# Editing a nanobody against a clostridial zinc ribbon protein

The target is a zinc ribbon domain-containing protein from Clostridia.

Target sequence: MKNIKNKIETIKNDIIKVNNKEYKDIFNNILSVLDDLSKVTEELIVRQESLEENIQYLDEDVTGLQDELFEEVTIEDLIEMDDEFVEINCKNCNKSLFVEKESIDNNKNIPCPFCHNDAI

Starting nanobody, numbered sequentially rather than by an antibody scheme: QWQLVESGGGLVQAGGSLRLSCTASGFPLRNLDVGWYRQTAGNEREWVAFIESGGTTEYADSVKGRFTISRDNAKNTVYLQMNSLKPEDTAVYYCAAFLISRGPPVLVRLYWGQGTPVTVSS

This is the structural model for those sequences.
Amino acid sequence: MKNIKNKIETIKNDIIKVNNKEYKDIFNNILSVLDDLSKVTEELIVRQESLEENIQYLDEDVTGLQDELFEEVTIEDLIEMDDEFVEINCKNCNKSLFVEKESIDNNKNIPCPFCHNDAI
Amino acid sequence: QWQLVESGGGLVQAGGSLRLSCTASGFPLRNLDVGWYRQTAGNEREWVAFIESGGTTEYADSVKGRFTISRDNAKNTVYLQMNSLKPEDTAVYYCAAFLISRGPPVLVRLYWGQGTPVTVSS
């Protein structure tokens, strides 16, 4: 990038030495196009850097939101559910569990989360 | 709509390996305990492996040393890596997720997958 600007400046200095007016006019028109392209290229580089920075911020924001959402999946999900719970005692480890009635009605096997054997 | 979906089952030769996946949609697995169970025709489901939300794992004696359960909370998935497979490991494998309240009373909500068949040929 600095190399392009240096090359353009060198060309500007070389054009000053040209004696033929028609050639000088042609070279100045070409140089004007090169200057315009250089400016557009610099603007694109700055836009790309800004986009990369914005992508990094979005990635950090998404990670933070995911952490907050997963921490909120707790007891409140169970308590506020419109589900009916039934008390059972695990036949193997004898722990008292309140199991969702739909889980019992829909399944013949209710494994105990503590001993891993069928609780009923 | 809340669902658990198992995948990765299939046919494999004895001594081979398979990796089963249990992926949740509609709810996060991060804070849930997850177990793998298997069932052969005419028998009750047998516990295979269990992973707590905190990462603690347990295995049935029949698979200890051969199977590894792990979780990837970013992908909302629990894996069962099955190595050194035997014909006796042939079954339909199910995952189950447990939403457990700790207080008295202990509340449990259970989610089952639909199962993925595994066949180990001799």

Every structure and every verdict on binding here comes from computation, not measurement.

## Round 1: N31Y, E58T, P105N and R109I

With N31Y, E58T, P105N and R109I, predicted binding is essentially unchanged, so the starting nanobody remains the working design. In the binder's CDR3 loop, Ile109 trades the arginine's salt bridges to target Asp83 and Glu100 for nonpolar contact with target Ile79 and Phe85. Binder Tyr31 reaches target Leu65 and Glu68, Thr58 still hydrogen-bonds to target His116, and Asn105 stays against target Phe98.

The pose shifts, however, and binder Val108 loses its backbone hydrogen bond to target Glu100. The gains and losses may simply cancel.

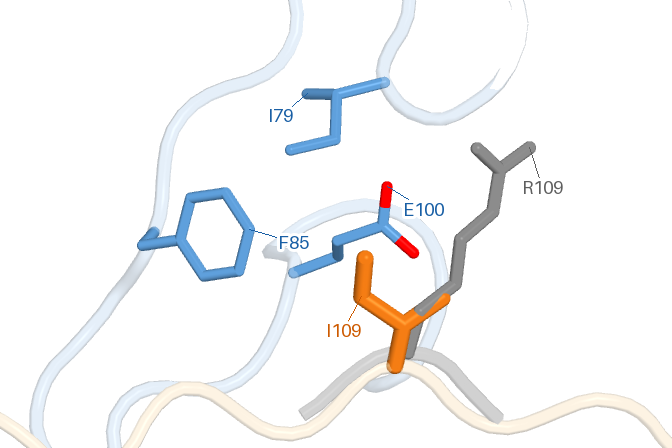
R109I near target Ile79, Phe85 and Glu100, with the old binder laid onto the new pose (old side chain gray, new one orange, target residues blue). These views use one predicted model apiece and draw its polar contacts as dashes; the discussion ignores those that don't recur across predictions.

## Round 2: L99I and R109N

The pair L99I and R109N comes out behind in the prediction. In the working design, binder Leu99 rests on target Leu78, and binder Arg109 pairs with target Asp83 and Glu100. A short, neutral asparagine cannot make those salt bridges, which may contribute, but the variant has no reliable placement in which to check.

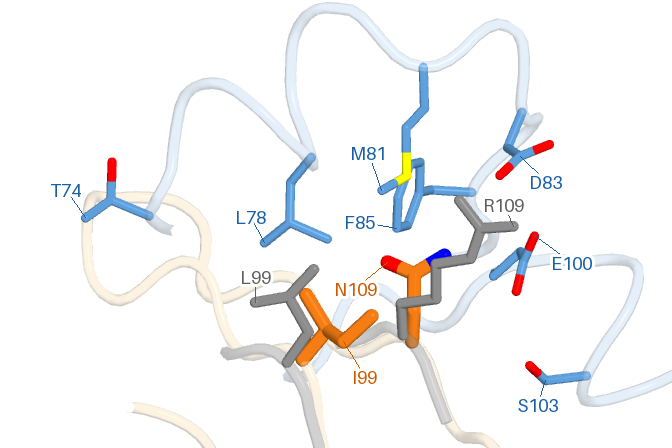
R109N and L99I laid onto the earlier design's pose, near target Leu78, Asp83 and Glu100.

## Round 3: F98W, S101R, R109Y and L110A

Combining F98W, S101R, R109Y and L110A gives a predicted loss. Beforehand, binder Phe98 lies against target Pro111 and Pro113, Leu110 meets target Ile110, and Ser101 only grazes target Ile75. Alanine offers much less hydrophobic surface than leucine, and tyrosine at binder position 109 removes a positive charge beside acidic target residues. Either could matter, though the new pose is too uncertain to say.

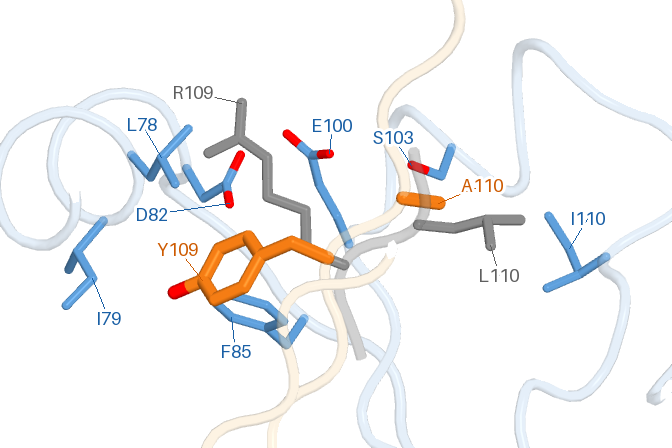
R109Y and L110A with target Phe85, Glu100, Ser103 and Ile110.

## Round 4: E58D and L110F

E58D with L110F leaves predicted binding about level, and neither is kept. Binder Asp58, a carbon shorter than glutamate, loses the hydrogen bond to target His116. Binder Phe110 spreads over target Ser103, Ile110 and Pro111, but lacks the backbone hydrogen bond that leucine makes to Ser103. Broader packing plausibly offsets the lost polar contacts.

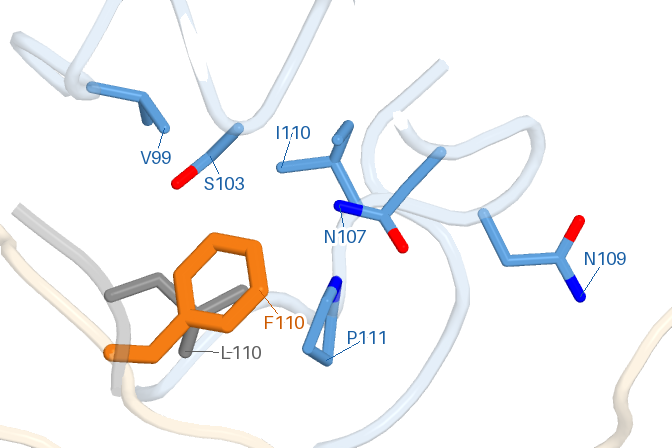
L110F among target Ser103, Ile110 and Pro111.

## Round 5: L99D and L107Y

The variant carrying L99D and L107Y is predicted to bind better and becomes the working design. Binder Tyr107 keeps leucine's contacts with the target's strand residues Phe85 and Phe98, and also reaches Ile75 and Ile79 on a target helix. The larger ring appears to bridge these hydrophobic surfaces.

Binder Asp99 touches target Ile75, where leucine meets Leu78. Binder Arg109 also exchanges its salt bridges for a hydrogen bond to the backbone of target Val73, so those charge pairs seem dispensable here. The tyrosine is the easier edit to rationalize, but this round does not separate the two.

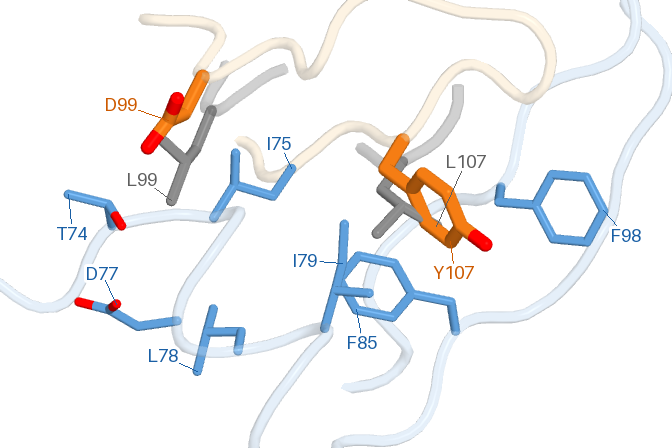
L107Y and L99D with target Ile75, Leu78, Ile79, Phe85 and Phe98.

## Round 6: V106P and Y107L

After V106P and Y107L, predicted binding is reduced. In the working design, binder Val106 sits against target Leu97 and Phe114 and pairs its backbone with that of target Phe98, as adjacent strands do. Proline has no amide hydrogen and could disturb this pairing, while leucine probably gives up the tyrosine's reach to the target helix. Both are inferences, since no dependable pose emerges.

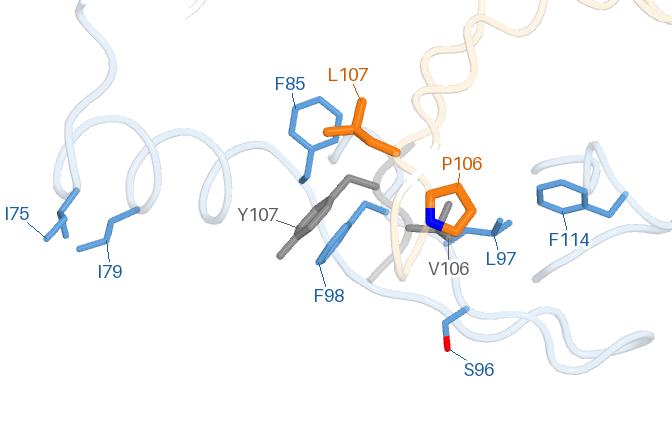
V106P and Y107L beside target Ile75, Ile79, Leu97, Phe98 and Phe114.

## Round 7: E58H and P105F

E58H and P105F together fall behind the working design in the prediction. Binder His58 still touches target His116 but no longer hydrogen-bonds to it. Binder Phe105 meets target Phe98 just as proline does, finding no new partner for its ring.

The pose moves, breaking the contacts of binder Arg30, Asn73 and Asp99 with target Asp67, Gln66 and Ile75, respectively. New contacts, including a salt bridge from binder Arg109 to target Glu100, apparently do not compensate.

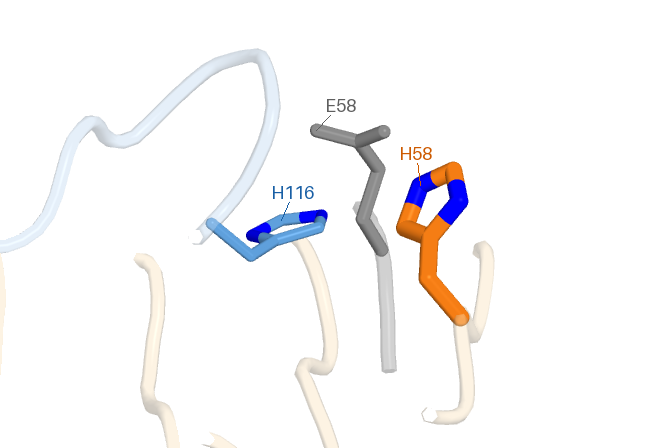
E58H next to target His116.

## Round 8: F98Y and L110I

F98Y plus L110I makes no real difference to predicted binding, and the working design stands. Binder Tyr98 stays on target Pro113 and hydrogen-bonds to the backbone of Pro111. The binder's new isoleucine preserves both the backbone bond to target Ser103 and the contact with target Ile110. These conservative edits seem tolerated, but an added hydrogen bond need not bring a predicted gain.

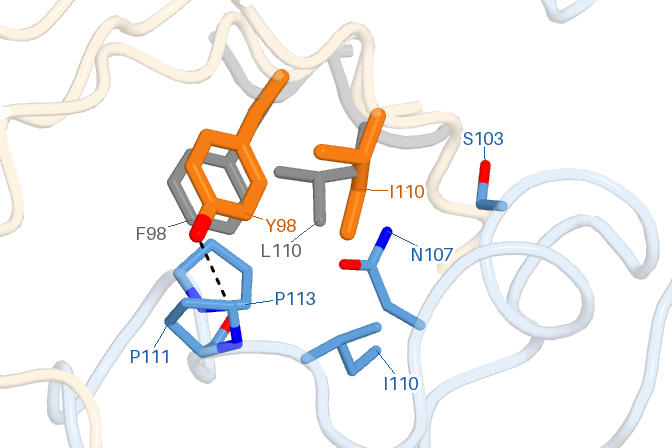
L110I and F98Y with target Ser103, Ile110, Pro111 and Pro113.

## Round 9: P28T, S101N, Y107F and L110Y

With P28T, S101N, Y107F and L110Y, the nanobody is predicted to bind worse. Binder Thr28 loses proline's contacts with target Phe70 and Glu72. In an altered pose, binder Phe107 keeps target Phe85 and Phe98 but leaves Ile75 and Ile79 for Glu43, Val46 and Arg47.

Binder Asn101 hydrogen-bonds to target Glu43 and Arg47, and binder Tyr110 to the backbone of target Pro111. These new partners may be a poor exchange for the target helix, though no single edit can be blamed.

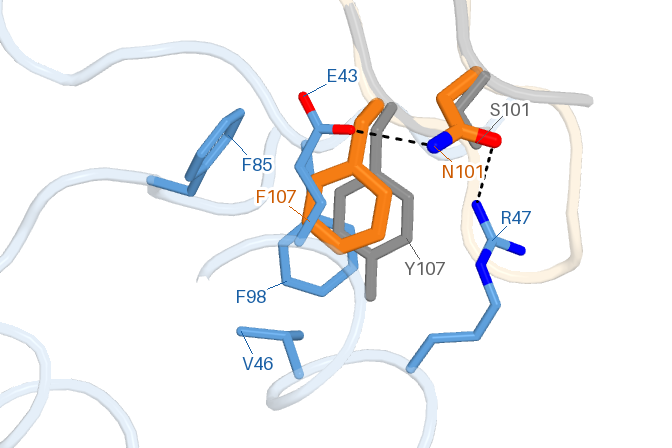
Y107F and S101N near target Glu43, Arg47, Phe85 and Phe98, with the old binder laid onto the new pose.

## Round 10: E58D, S101T, Y107I and L110F

The set E58D, S101T, Y107I and L110F produces a large predicted loss, with no trustworthy pose. E58D and L110F are neutral together in round 4, albeit on a different background, so suspicion falls on the other edits. Binder Ser101 only skims the target helix, whereas Tyr107 spans from target Ile75 and Ile79 to Phe85 and Phe98. Isoleucine is probably too short to do the same.

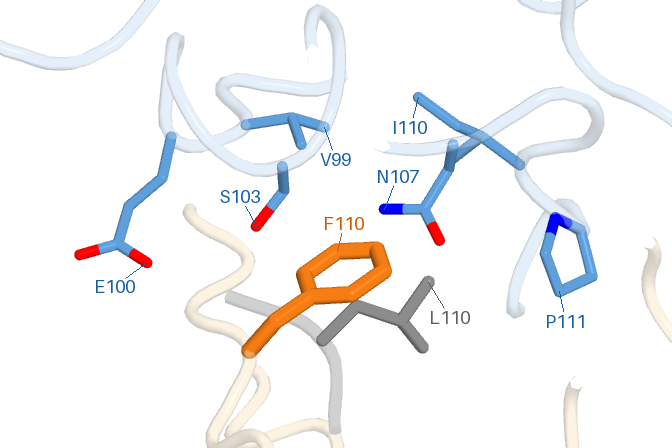
L110F with target Val99, Ser103, Ile110 and Pro111.

## Round 11: F27W and F98V

F27W and F98V come out far behind in the prediction. Binder Phe27 makes only glancing contact with target Phe70, while binder Phe98 covers target Pro111 and Pro113. A small, beta-branched valine may fail to reach those prolines, or the bulky tryptophan may disturb CDR1. The variant cannot be placed well enough to decide.

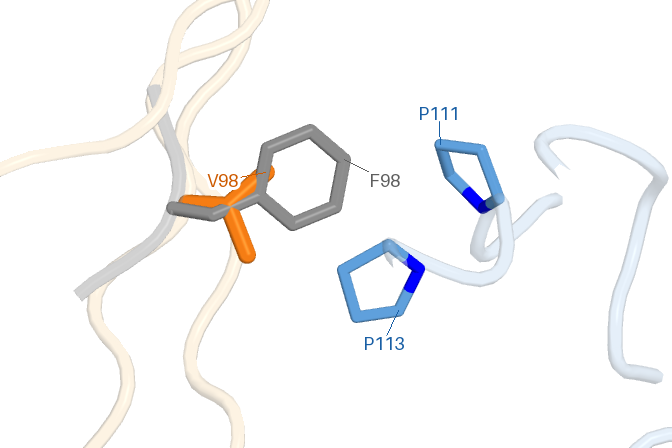
F98V laid onto the earlier design's pose, beside target Pro111 and Pro113.

## Round 12: Y107L and L110M

Making Y107L and L110M reduces predicted binding. Binder Met110 retains the backbone bond to target Ser103 and adds contact with target Val99 and Pro111. Binder Leu107 holds target Phe85 and Phe98 but loses Ile75 and Ile79, and as the pose shifts, binder Asp99 also leaves target Ile75. This again suggests that reaching the helix matters.

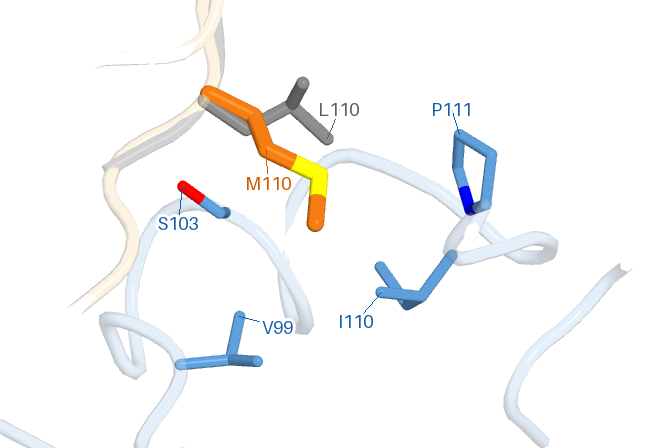
L110M among target Val99, Ser103, Ile110 and Pro111, with the old binder laid onto the new pose.

## Round 13: E58H and R109N

The E58H and R109N variant is predicted to bind far worse. In the working design, binder Glu58 hydrogen-bonds to target His116, while binder Arg109 reaches the backbone of target Val73 and lies along Leu78 and Glu100. The edits could weaken both sites at once, although the resulting pose is unresolved. Each also appears in an earlier predicted loss, but never alone.

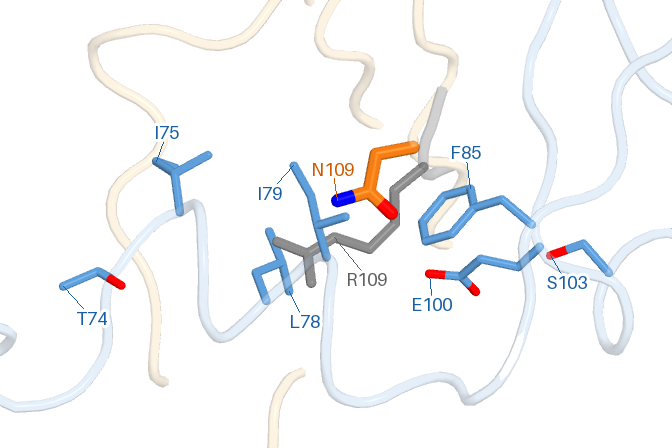
R109N with target Leu78, Phe85 and Glu100.

## Round 14: V108M and R109K

V108M and R109K bring a predicted gain, and both enter the working design. Binder Met108 keeps valine's backbone pairing with target Phe98 and Glu100, and its longer, flexible side chain settles against target Val99 and Pro113. Binder Lys109 forms salt bridges with target Glu72 and Glu100, where arginine has a hydrogen bond to the target backbone.

Nearby, binder Leu110 gains contact with target Pro111, and binder Trp112 with target Asn109. Fuller hydrophobic packing and better charge pairing may both contribute.

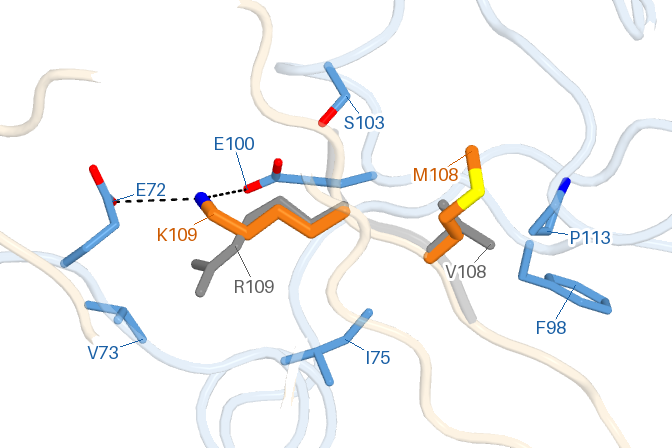
V108M and R109K with target Glu72, Phe98, Glu100 and Pro113.

## Round 15: P28T, E58D, D99R and Y107L

Under P28T, E58D, D99R and Y107L, predicted binding drops sharply. The pose shifts and every edited position gives something up. Binder Thr28 leaves target Phe70, and binder Asp58 loses the hydrogen bond to target His116.

Binder Arg99 removes aspartate's like-charge approach to target Glu76, but forfeits its packing and hydrogen bond with target Ile75 and finds no steady partner. Binder Leu107 also lets go of target Ile75 and Ile79, so a weakened hold on the helix is a likely factor.

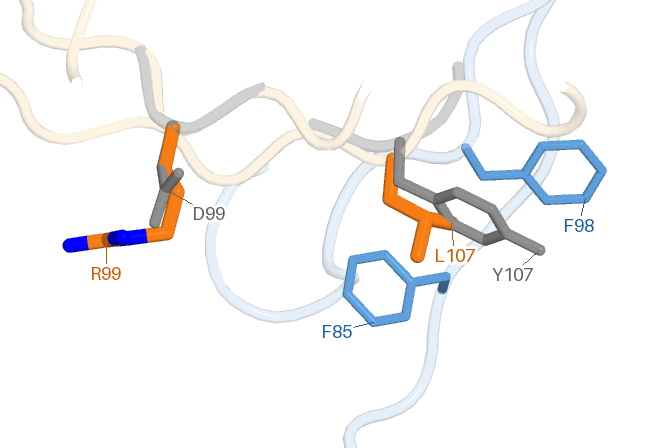
Y107L and D99R with target Phe85 and Phe98, the old binder laid onto the new pose.

## Round 16: G26Y, F50Y, F98L and S101Y

G26Y, F50Y, F98L and S101Y come out ahead in the prediction and are carried forward. Binder Tyr101 lies against Ile75, Glu76 and Ile79 of the target helix, which serine hardly reaches. Binder Tyr50 keeps the contact with target His116, Leu98 holds target Pro111 but not Pro113, and Tyr26 remains at the fringe of the interface.

Elsewhere, binder Met108 adds target Leu97, and binder Glu44 no longer sits close to the like-charged target Asp118. Better coverage of the helix is a plausible explanation, but the four edits share the credit.

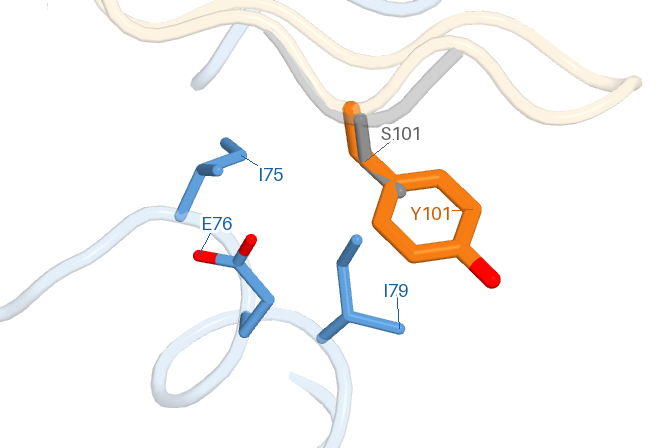
S101Y against target Ile75, Glu76 and Ile79.

## The resulting design

The best design overall is the one from round 16, carrying G26Y, F50Y, F98L, L99D, S101Y, L107Y, V108M and R109K. It is predicted to bind far better than the starting nanobody, with moderate confidence in the modelled interface.

Final sequence: QWQLVESGGGLVQAGGSLRLSCTASYFPLRNLDVGWYRQTAGNEREWVAYIESGGTTEYADSVKGRFTISRDNAKNTVYLQMNSLKPEDTAVYYCAALDIYRGPPVYMKLYWGQGTPVTVSS

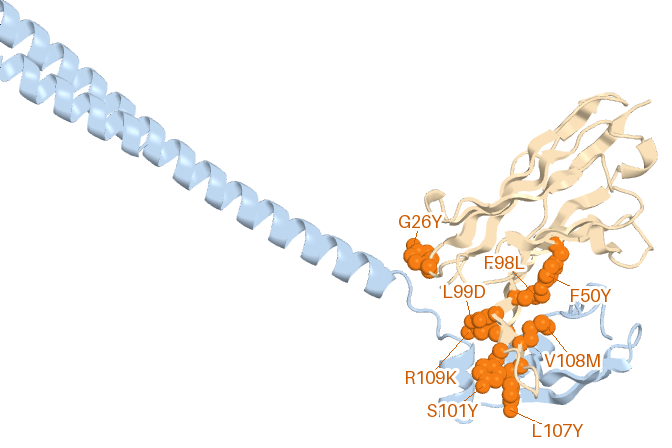
The whole final complex, with the target pale blue, the binder pale orange and side chains that differ from the start as orange spheres.

## What this target wants from a binder

The predictions favor a CDR3 that runs alongside the target's strand, with binder positions 106 and 108 pairing with the backbone at target Phe98 and Glu100. Valine at 106 and a longer hydrophobic methionine at 108 suit the neighboring nonpolar surface. Tyrosines at binder positions 101 and 107, together with Asp99, cover the target helix around Ile75 and Ile79. A long, positive side chain at binder position 109, lysine in the best design, complements target Glu72 and Glu100.

Around target Pro111, the predictions favor substantial hydrophobic residues at binder positions 98 and 110, with leucine sufficient at both and framework Tyr37 and Trp112 in support. Target His116 is held by the binder's aromatic residues at 47 and 50 and a hydrogen bond from Glu58.

The binder edits to avoid are those that accompany predicted losses: above all, replacing Tyr107, but also proline at 106, asparagine at 109, valine at 98, alanine at 110, histidine at 58 and threonine at 28. Since every edit comes with others, these are patterns in the predictions rather than isolated effects.